# Changing a helical minibinder against a Verruc_Plancto-restricted protein

The target, a Verruc_Plancto-restricted protein from Verrucomicrobiota: MQKIGFAEALESIVASDTRYQREAYIFLRDALDYTTKQQKKAKGTTVRHVSGPELLDGVRHYALKEFGPMVLTVFDNWGIRSTEDIGHMVFNLINAGIFGKTDEDSIEDFKNIYDFREAFVKPFAPEKKVEAPKHLPAPKTV

The starting design, a minibinder of 65 residues: MVKVEKDMTLEELEEAIKKALKAEDTEAMVKLYTIAFRNYGGEEYEDLFPKTGGLEVILKKYRRR

Folding the sequences together gives this model.
Amino acid sequence: MQKIGFAEALESIVASDTRYQREAYIFLRDALDYTTKQQKKAKGTTVRHVSGPELLDGVRHYALKEFGPMVLTVFDNWGIRSTEDIGHMVFNLINAGIFGKTDEDSIEDFKNIYDFREAFVKPFAPEKKVEAPKHLPAPKTV
Amino acid sequence: MVKVEKDMTLEELEEAIKKALKAEDTEAMVKLYTIAFRNYGGEEYEDLFPKTGGLEVILKKYRRR
């Protein structure tokens, strides 16, 4: 495992790929750490490897924990607009030697995995608020 | 849990958010913005987060060397 300084790696990454802010990579590292710790609690042992889908699920939960209903505003500030963007950042960190990966990891694992509005806005929408008219009104059920 | 419309008024939320911002208490900020978003949502609230400096406080957490 290479011990490249994280700050040095980020400096190089953001110089060559200007789509995402430095802070977004720090968040992603912390999200991986969160994901690993959650898996350790569930399994009772440290899990060394996290798949793309597992990381994306961890990012979803961690972002909601950290930013609540403001995740989209924060992510937009950082240049993150889809799960594919997270994939690009992951591979930037992999290529810099910061993240480990398996041969099974692919950018395709990050494309359209969940919709950001469904994940980060919809859970906080007021239930009595008038919804956008793109679909049937909520039924009386429940 | 149970949705309660009177948990906090908008005025109470703004005051609580200002206090959380001063304390840089991001956990309190998330809880207060969540209450505000669920109770008032939409355009009445969306500008509050960036205008009150909540974004800067959150971003400060991620500025490490």

The site was a largely helical, nonpolar surface with charged residues alongside. Binder helix 2 lay against target F67, P69 and F124, and helix 3 against target M70 and T73. Helix 4 reached target V74, the cluster of I26, F27, F67 and W78, and the acidic E23 and E66.

All structures and effects described here are a structural model's predictions, plausible but untested by experiment. Each variant was made from the running best, initially the starting design, and its changes were carried forward only if it took that place.

## 1. V30N, L59V and K61R

Together, V30N, L59V and K61R were predicted to impair binding. In the starting design, V30 of helix 2 touched target F67, while on helix 4, L59 met target W78 and K61 formed a salt bridge with target E66. The variant could not be placed reliably, so its contacts were unknown. A polar amide beside one aromatic ring and a shorter side chain beside another were both plausible costs.

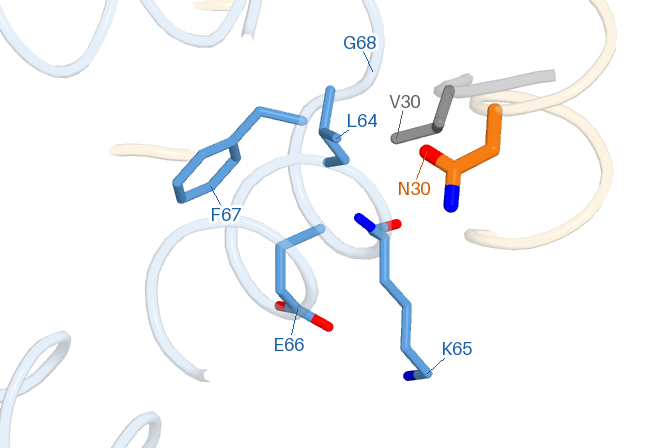
V30N, with the variant laid onto the earlier pose, showing the old side chain in gray, the new in orange and target residues L64 to G68 in blue. Each close-up shows one of several predicted models, with close polar atoms joined by dashes; a bond that most other predictions lack is treated as absent in the text.

## 2. V4I and E44K

The calculation favored V4I with E44K, and this variant became the running best. Neither binder position, 4 in a loop or 44 in helix 3, held a steady contact with the target before or after. The contacts therefore did not explain the gain, which may have come from the binder's internal packing or its altered charge.

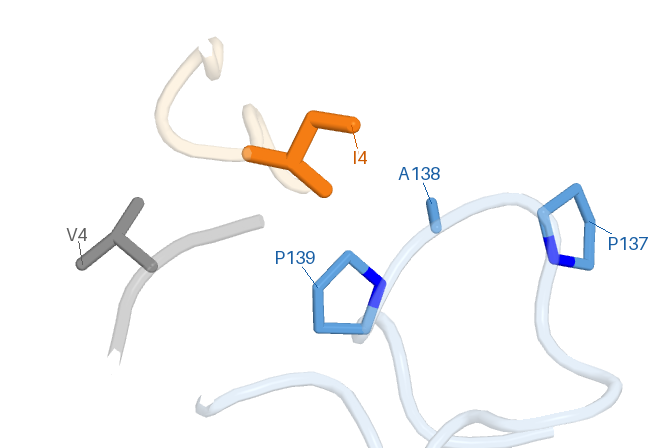
V4I near target P137, A138 and P139, with the old binder laid onto the new pose.

## 3. Y33W and Y62M

The variant carrying Y33W and Y62M was predicted to bind much more weakly. Binder Y33, in helix 2, had rested on target M70. Binder Y62, in helix 4, had nestled among target E23, I26, F27, F67 and W78 while hydrogen-bonding to E66. No dependable arrangement emerged for the variant. Methionine has neither the ring nor the hydroxyl behind those interactions, although the bulk of tryptophan at 33 may also have mattered.

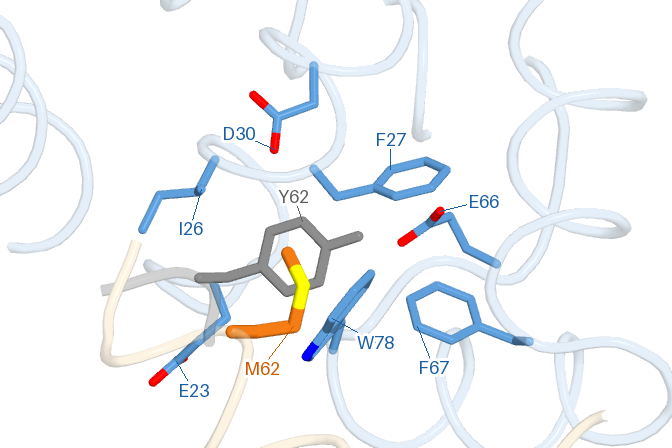
Y62M among target E23, I26, F27, D30, E66, F67 and W78.

## 4. Y33M and F49L

Combining Y33M with F49L was predicted to destabilize the complex. Both new side chains still met target M70, as binder I58 now did too, but leucine at 49 in helix 3 lacked phenylalanine's reach to target T73 and V74. Because two aromatic rings were removed at once, the cost could not be assigned to either.

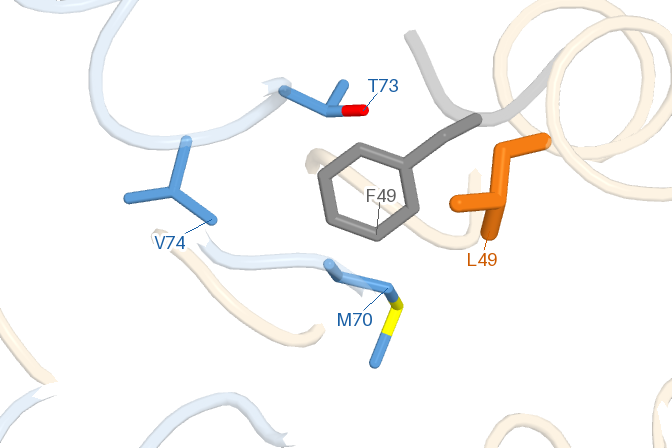
F49L beside target M70, T73 and V74.

## 5. I4V and L55F

I4V and L55F, made together, were predicted to be harmful. The return to valine left binder position 4 without a steady partner, as before. In helix 4, phenylalanine at 55 kept leucine's contacts with target V74 and N77 and added T73, while binder I58 gained target M70. The added contacts did not account for the loss; the ring may have fitted awkwardly, or isoleucine at 4 may have been useful.

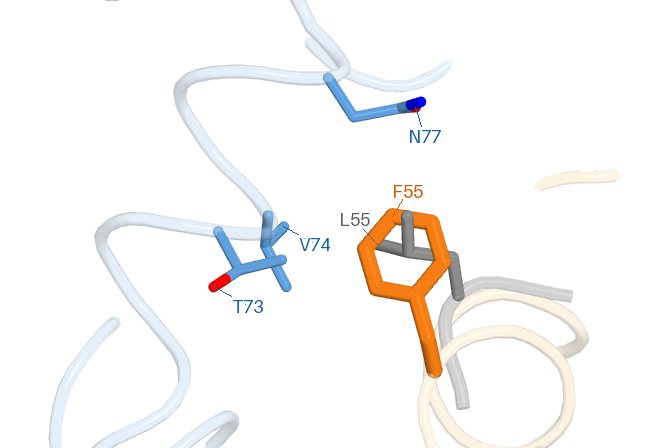
L55F against target T73, V74 and N77.

## 6. F37G

The single change F37G was disfavored by the calculation. Binder F37, in helix 2, had lain on target P69, and with glycine there the model settled on no trustworthy placement. Aromatic rings pack well against proline, whereas glycine offers no side chain and loosens helices, so both the interface and its support probably suffered.

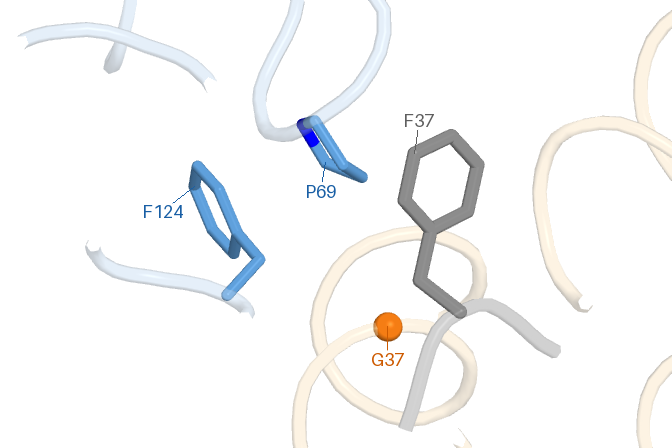
F37G beside target P69 and F124.

## 7. N39V, E46P and R63H

Weaker binding was predicted for the combination of N39V, E46P and R63H. Binder position 39 in helix 2 lost target K128, and position 46 lost its glancing approach to target L72 and T73. At 63 in helix 4, a salt bridge to target E23 became a hydrogen bond. Elsewhere, binder L55 moved from target N77 to T73, and I58 gained target M70. A proline in helix 3 was one possible liability, but no change was isolated.

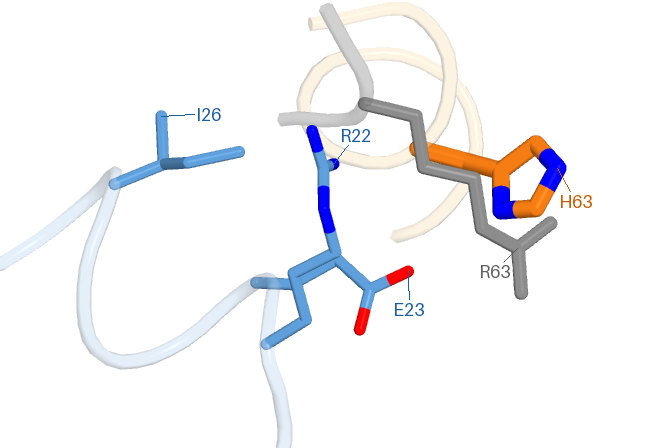
R63H near target R22, E23 and I26.

## 8. P50A

P50A was predicted to improve binding greatly and gave the new running best. Binder P50 had touched target T73, whereas alanine made no lasting contact. Helix 4 adjusted: L55 exchanged target N77 for T73, I58 gained target M70, L59 gained target N77, and R63 gave up its salt bridge to target E23. The benefit was probably indirect. Proline lacks the backbone NH used in helical hydrogen bonding, and replacing it in helix 3 may have let the next helix seat better.

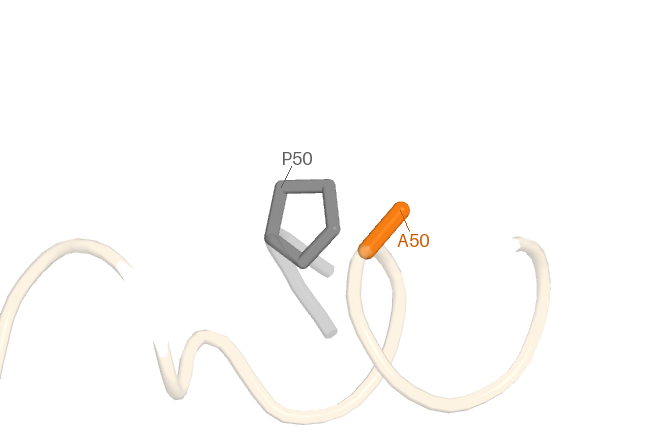
P50A, with the old binder laid onto the new pose and no target residue near enough to draw.

## 9. G41L and Y45N

G41L with Y45N was predicted to destabilize the complex severely. Binder Y45, in helix 3, had both leaned on target P69 and hydrogen-bonded to its backbone; asparagine did neither. The backbone hydrogen bond between binder R65 and target R22 also disappeared. Position 41 had no steady partner in either form, but loop glycines often adopt angles that leucine tolerates poorly, so either change could have contributed.

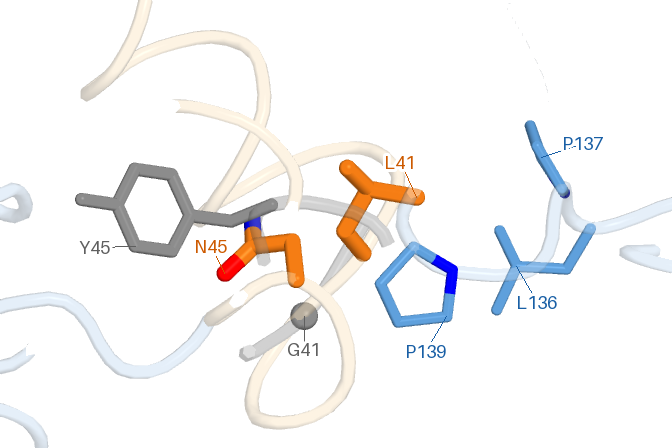
Y45N and G41L with target L136, P137 and P139, the old binder laid onto the new pose.

## 10. R38W

R38W was strongly disfavored by the calculation. Tryptophan at this helix 2 position preserved the contact with target F124 and even added a hydrogen bond to the backbone of target P123, while binder F49 lost target T73. These modest differences hardly explained so large an effect. The position may have been better served by arginine's flexibility or charge than by a rigid ring.

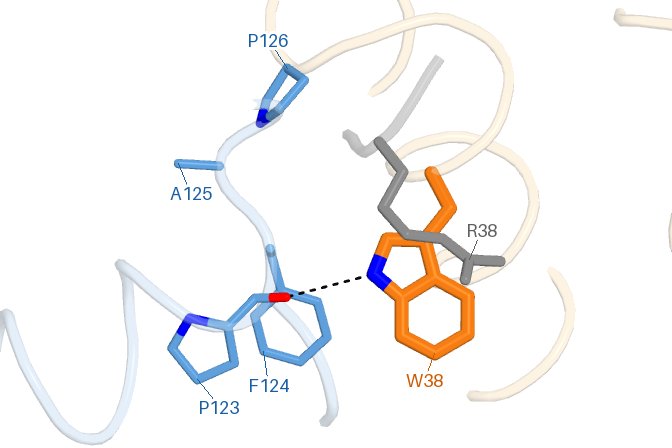
R38W beside target P123, F124, A125 and P126.

## 11. V30N

On its own, V30N was predicted to be very harmful. Asparagine remained against target F67, as valine had been, and formed a hydrogen bond to the backbone of target E66. An amide must shed water to sit against a phenyl ring, and the new bond probably did not repay that cost. This suggested that V30N had also contributed to the setback in variant 1.

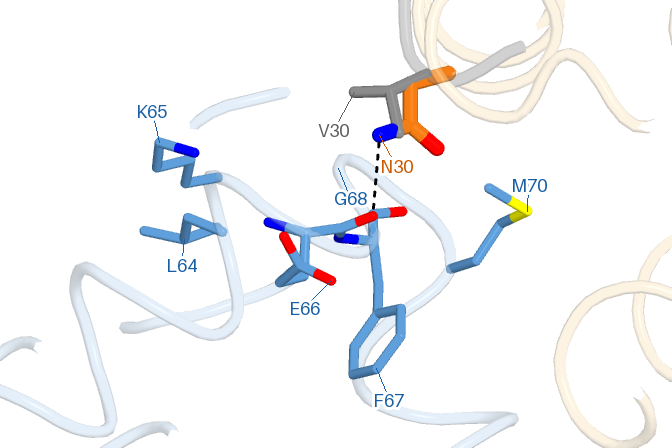
V30N near target L64 to G68 and M70.

## 12. F49I

With F49I, the binder was predicted to bind more weakly. Phenylalanine had spanned target M70 and T73, but isoleucine reached only M70. The lost contact need not have been the cause: isoleucine branches close to the backbone, a shape that may have suited this part of helix 3 poorly.

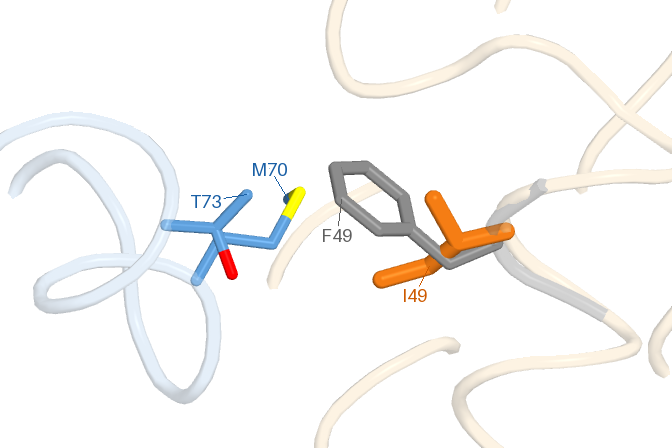
F49I beside target M70 and T73.

## 13. R38L and I58K

The pair R38L and I58K was predicted to impair binding severely. Binder R38 had lain against target F124, and I58, in helix 4, against target F67, M70 and V74. The variant's position on the target was too uncertain to read contacts from. Putting a charged lysine among those nonpolar groups was a likely penalty, though the loss of arginine at 38 could have shared the blame.

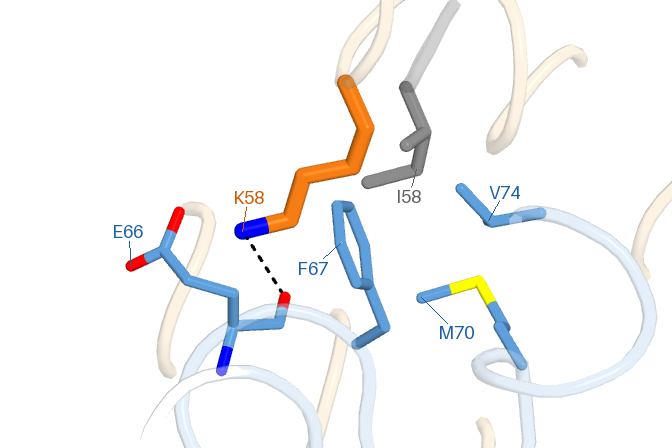
I58K among target E66, F67, M70 and V74.

## 14. R38P and A50K

Much weaker binding was predicted when R38P accompanied A50K. Binder position 38 traded target F124 for P126, and the binder shifted on the target. Lysine at 50, like alanine, found no steady partner. Proline may have distorted helix 2 and so displaced the binder, but its effect was not separated from that of the lysine.

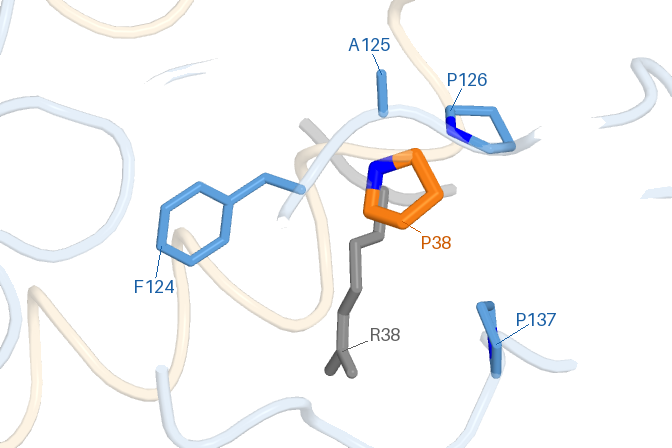
R38P near target F124, A125, P126 and P137.

## 15. F37L and L55F

F37L together with L55F was heavily disfavored by the calculation. Leucine at 37 still touched target P69 and F124, and phenylalanine at 55 added target N77 to T73 and V74, so the contacts alone offered no explanation. Shape may have mattered, since leucine covers less surface than the ring it replaced and the new ring at 55 could have crowded its neighbors. Both readings agreed with variants 5 and 6.

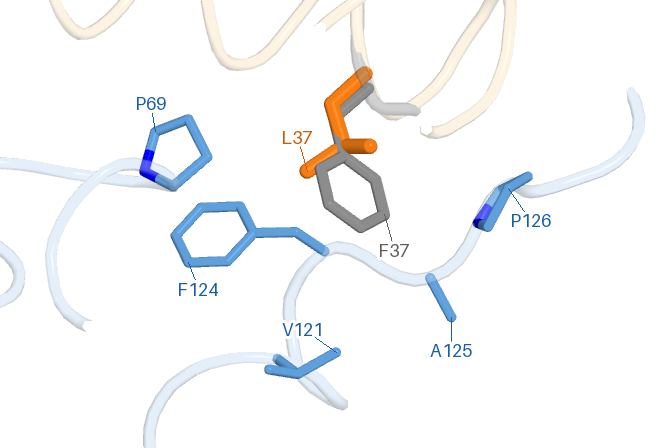
F37L among target P69, V121, F124, A125 and P126.

## 16. G42E

G42E was predicted to stabilize the complex, and the variant became the running best. Glycine, at the start of binder helix 3, had made no steady contact, whereas glutamate formed a salt bridge with target R117. That pairing was the likeliest source of the gain, perhaps helped by the general preference for acidic residues at the amino end of a helix.

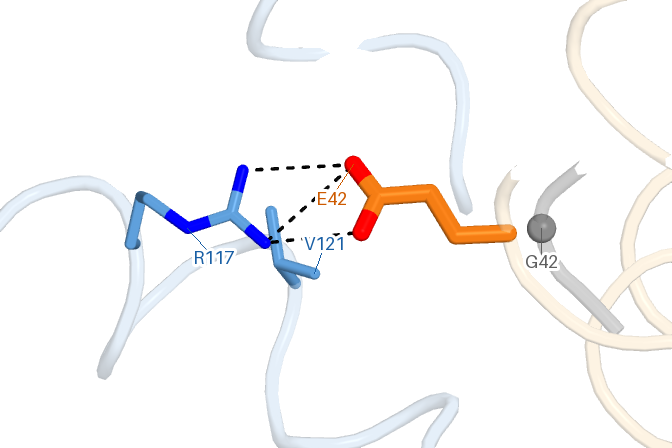
G42E beside target R117 and V121.

## 17. R63E

The charge reversal R63E was predicted to be harmful. Arginine had lain against target E23, and glutamate stayed there, bringing two negative charges close together. Repulsion was the probable cause, since the running best no longer had a salt bridge there to lose.

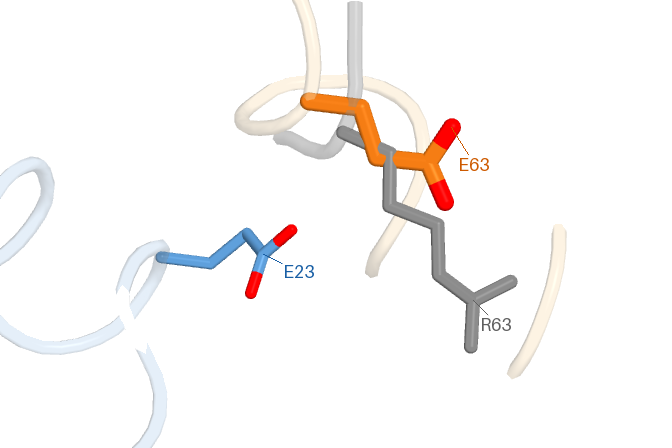
R63E next to target E23.

## 18. L21V, F49L and R64E

The variant with L21V, F49L and R64E was predicted to bind more tightly and became the running best. Binder positions 21 in helix 1 and 64 in helix 4 had no steady target contacts before or after. Leucine at 49 kept target M70 but lost T73; binder Y33 gained target P69, and binder Y62 lost its hydrogen bond to target E66. These exchanges did not clearly explain the gain, and no single change could be credited. Leucine at 49 was at least acceptable in this setting, which, unlike variant 4, retained Y33.

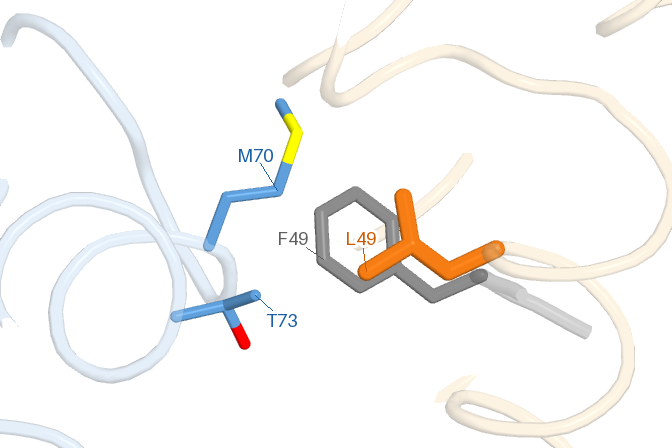
F49L against target M70 and T73.

## The resulting design

Variant 18 was the best overall: MVKIEKDMTLEELEEAIKKAVKAEDTEAMVKLYTIAFRNYGEEKYEDLLAKTGGLEVILKKYRER

It carried V4I, L21V, G42E, E44K, F49L, P50A and R64E. Its interface was modelled with confidence, and it was predicted to bind far more tightly than the starting design.

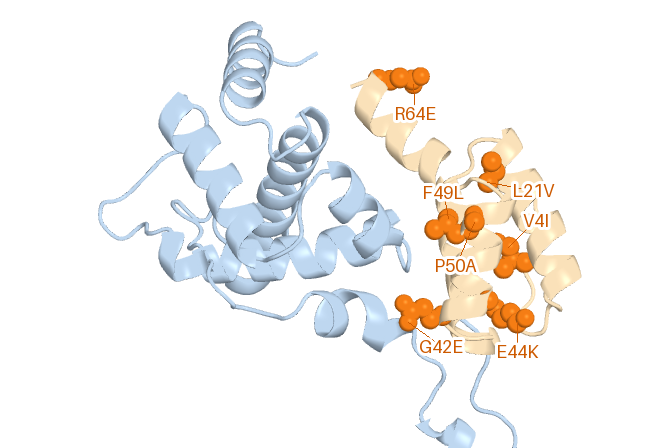
The whole final complex, with the target pale blue, the binder pale orange and the side chains that differ from the start as orange spheres.

## What this target wants from a binder

The predictions favored a closely fitted nonpolar face. On binder helix 2, this meant valine at 30 against target F67, tyrosine at 33 over target P69 and M70, and phenylalanine at 37 and arginine at 38 by target F124. Helix 3 supplied Y45 for target P69 and phenylalanine or leucine at 49 for target M70. Helix 4 laid the aliphatic L55, I58 and L59 along the target surface from F67 to W78, and set its Y62 among target I26, F27, F67 and W78. Single changes supported the preferences at 30, 37, 38 and 49; the others rested on contacts and combined changes.

The calculation also favored alanine over proline at binder position 50, the largest predicted gain, and glutamate at 42 facing target R117. It disfavored a polar amide at 30, glycine at 37, tryptophan at 38, isoleucine at 49 and an acid at 63 beside target E23. Less certainly, it argued against a charge at 58, a ring at 55, new prolines in helices and removal of the tyrosines at 45 and 62.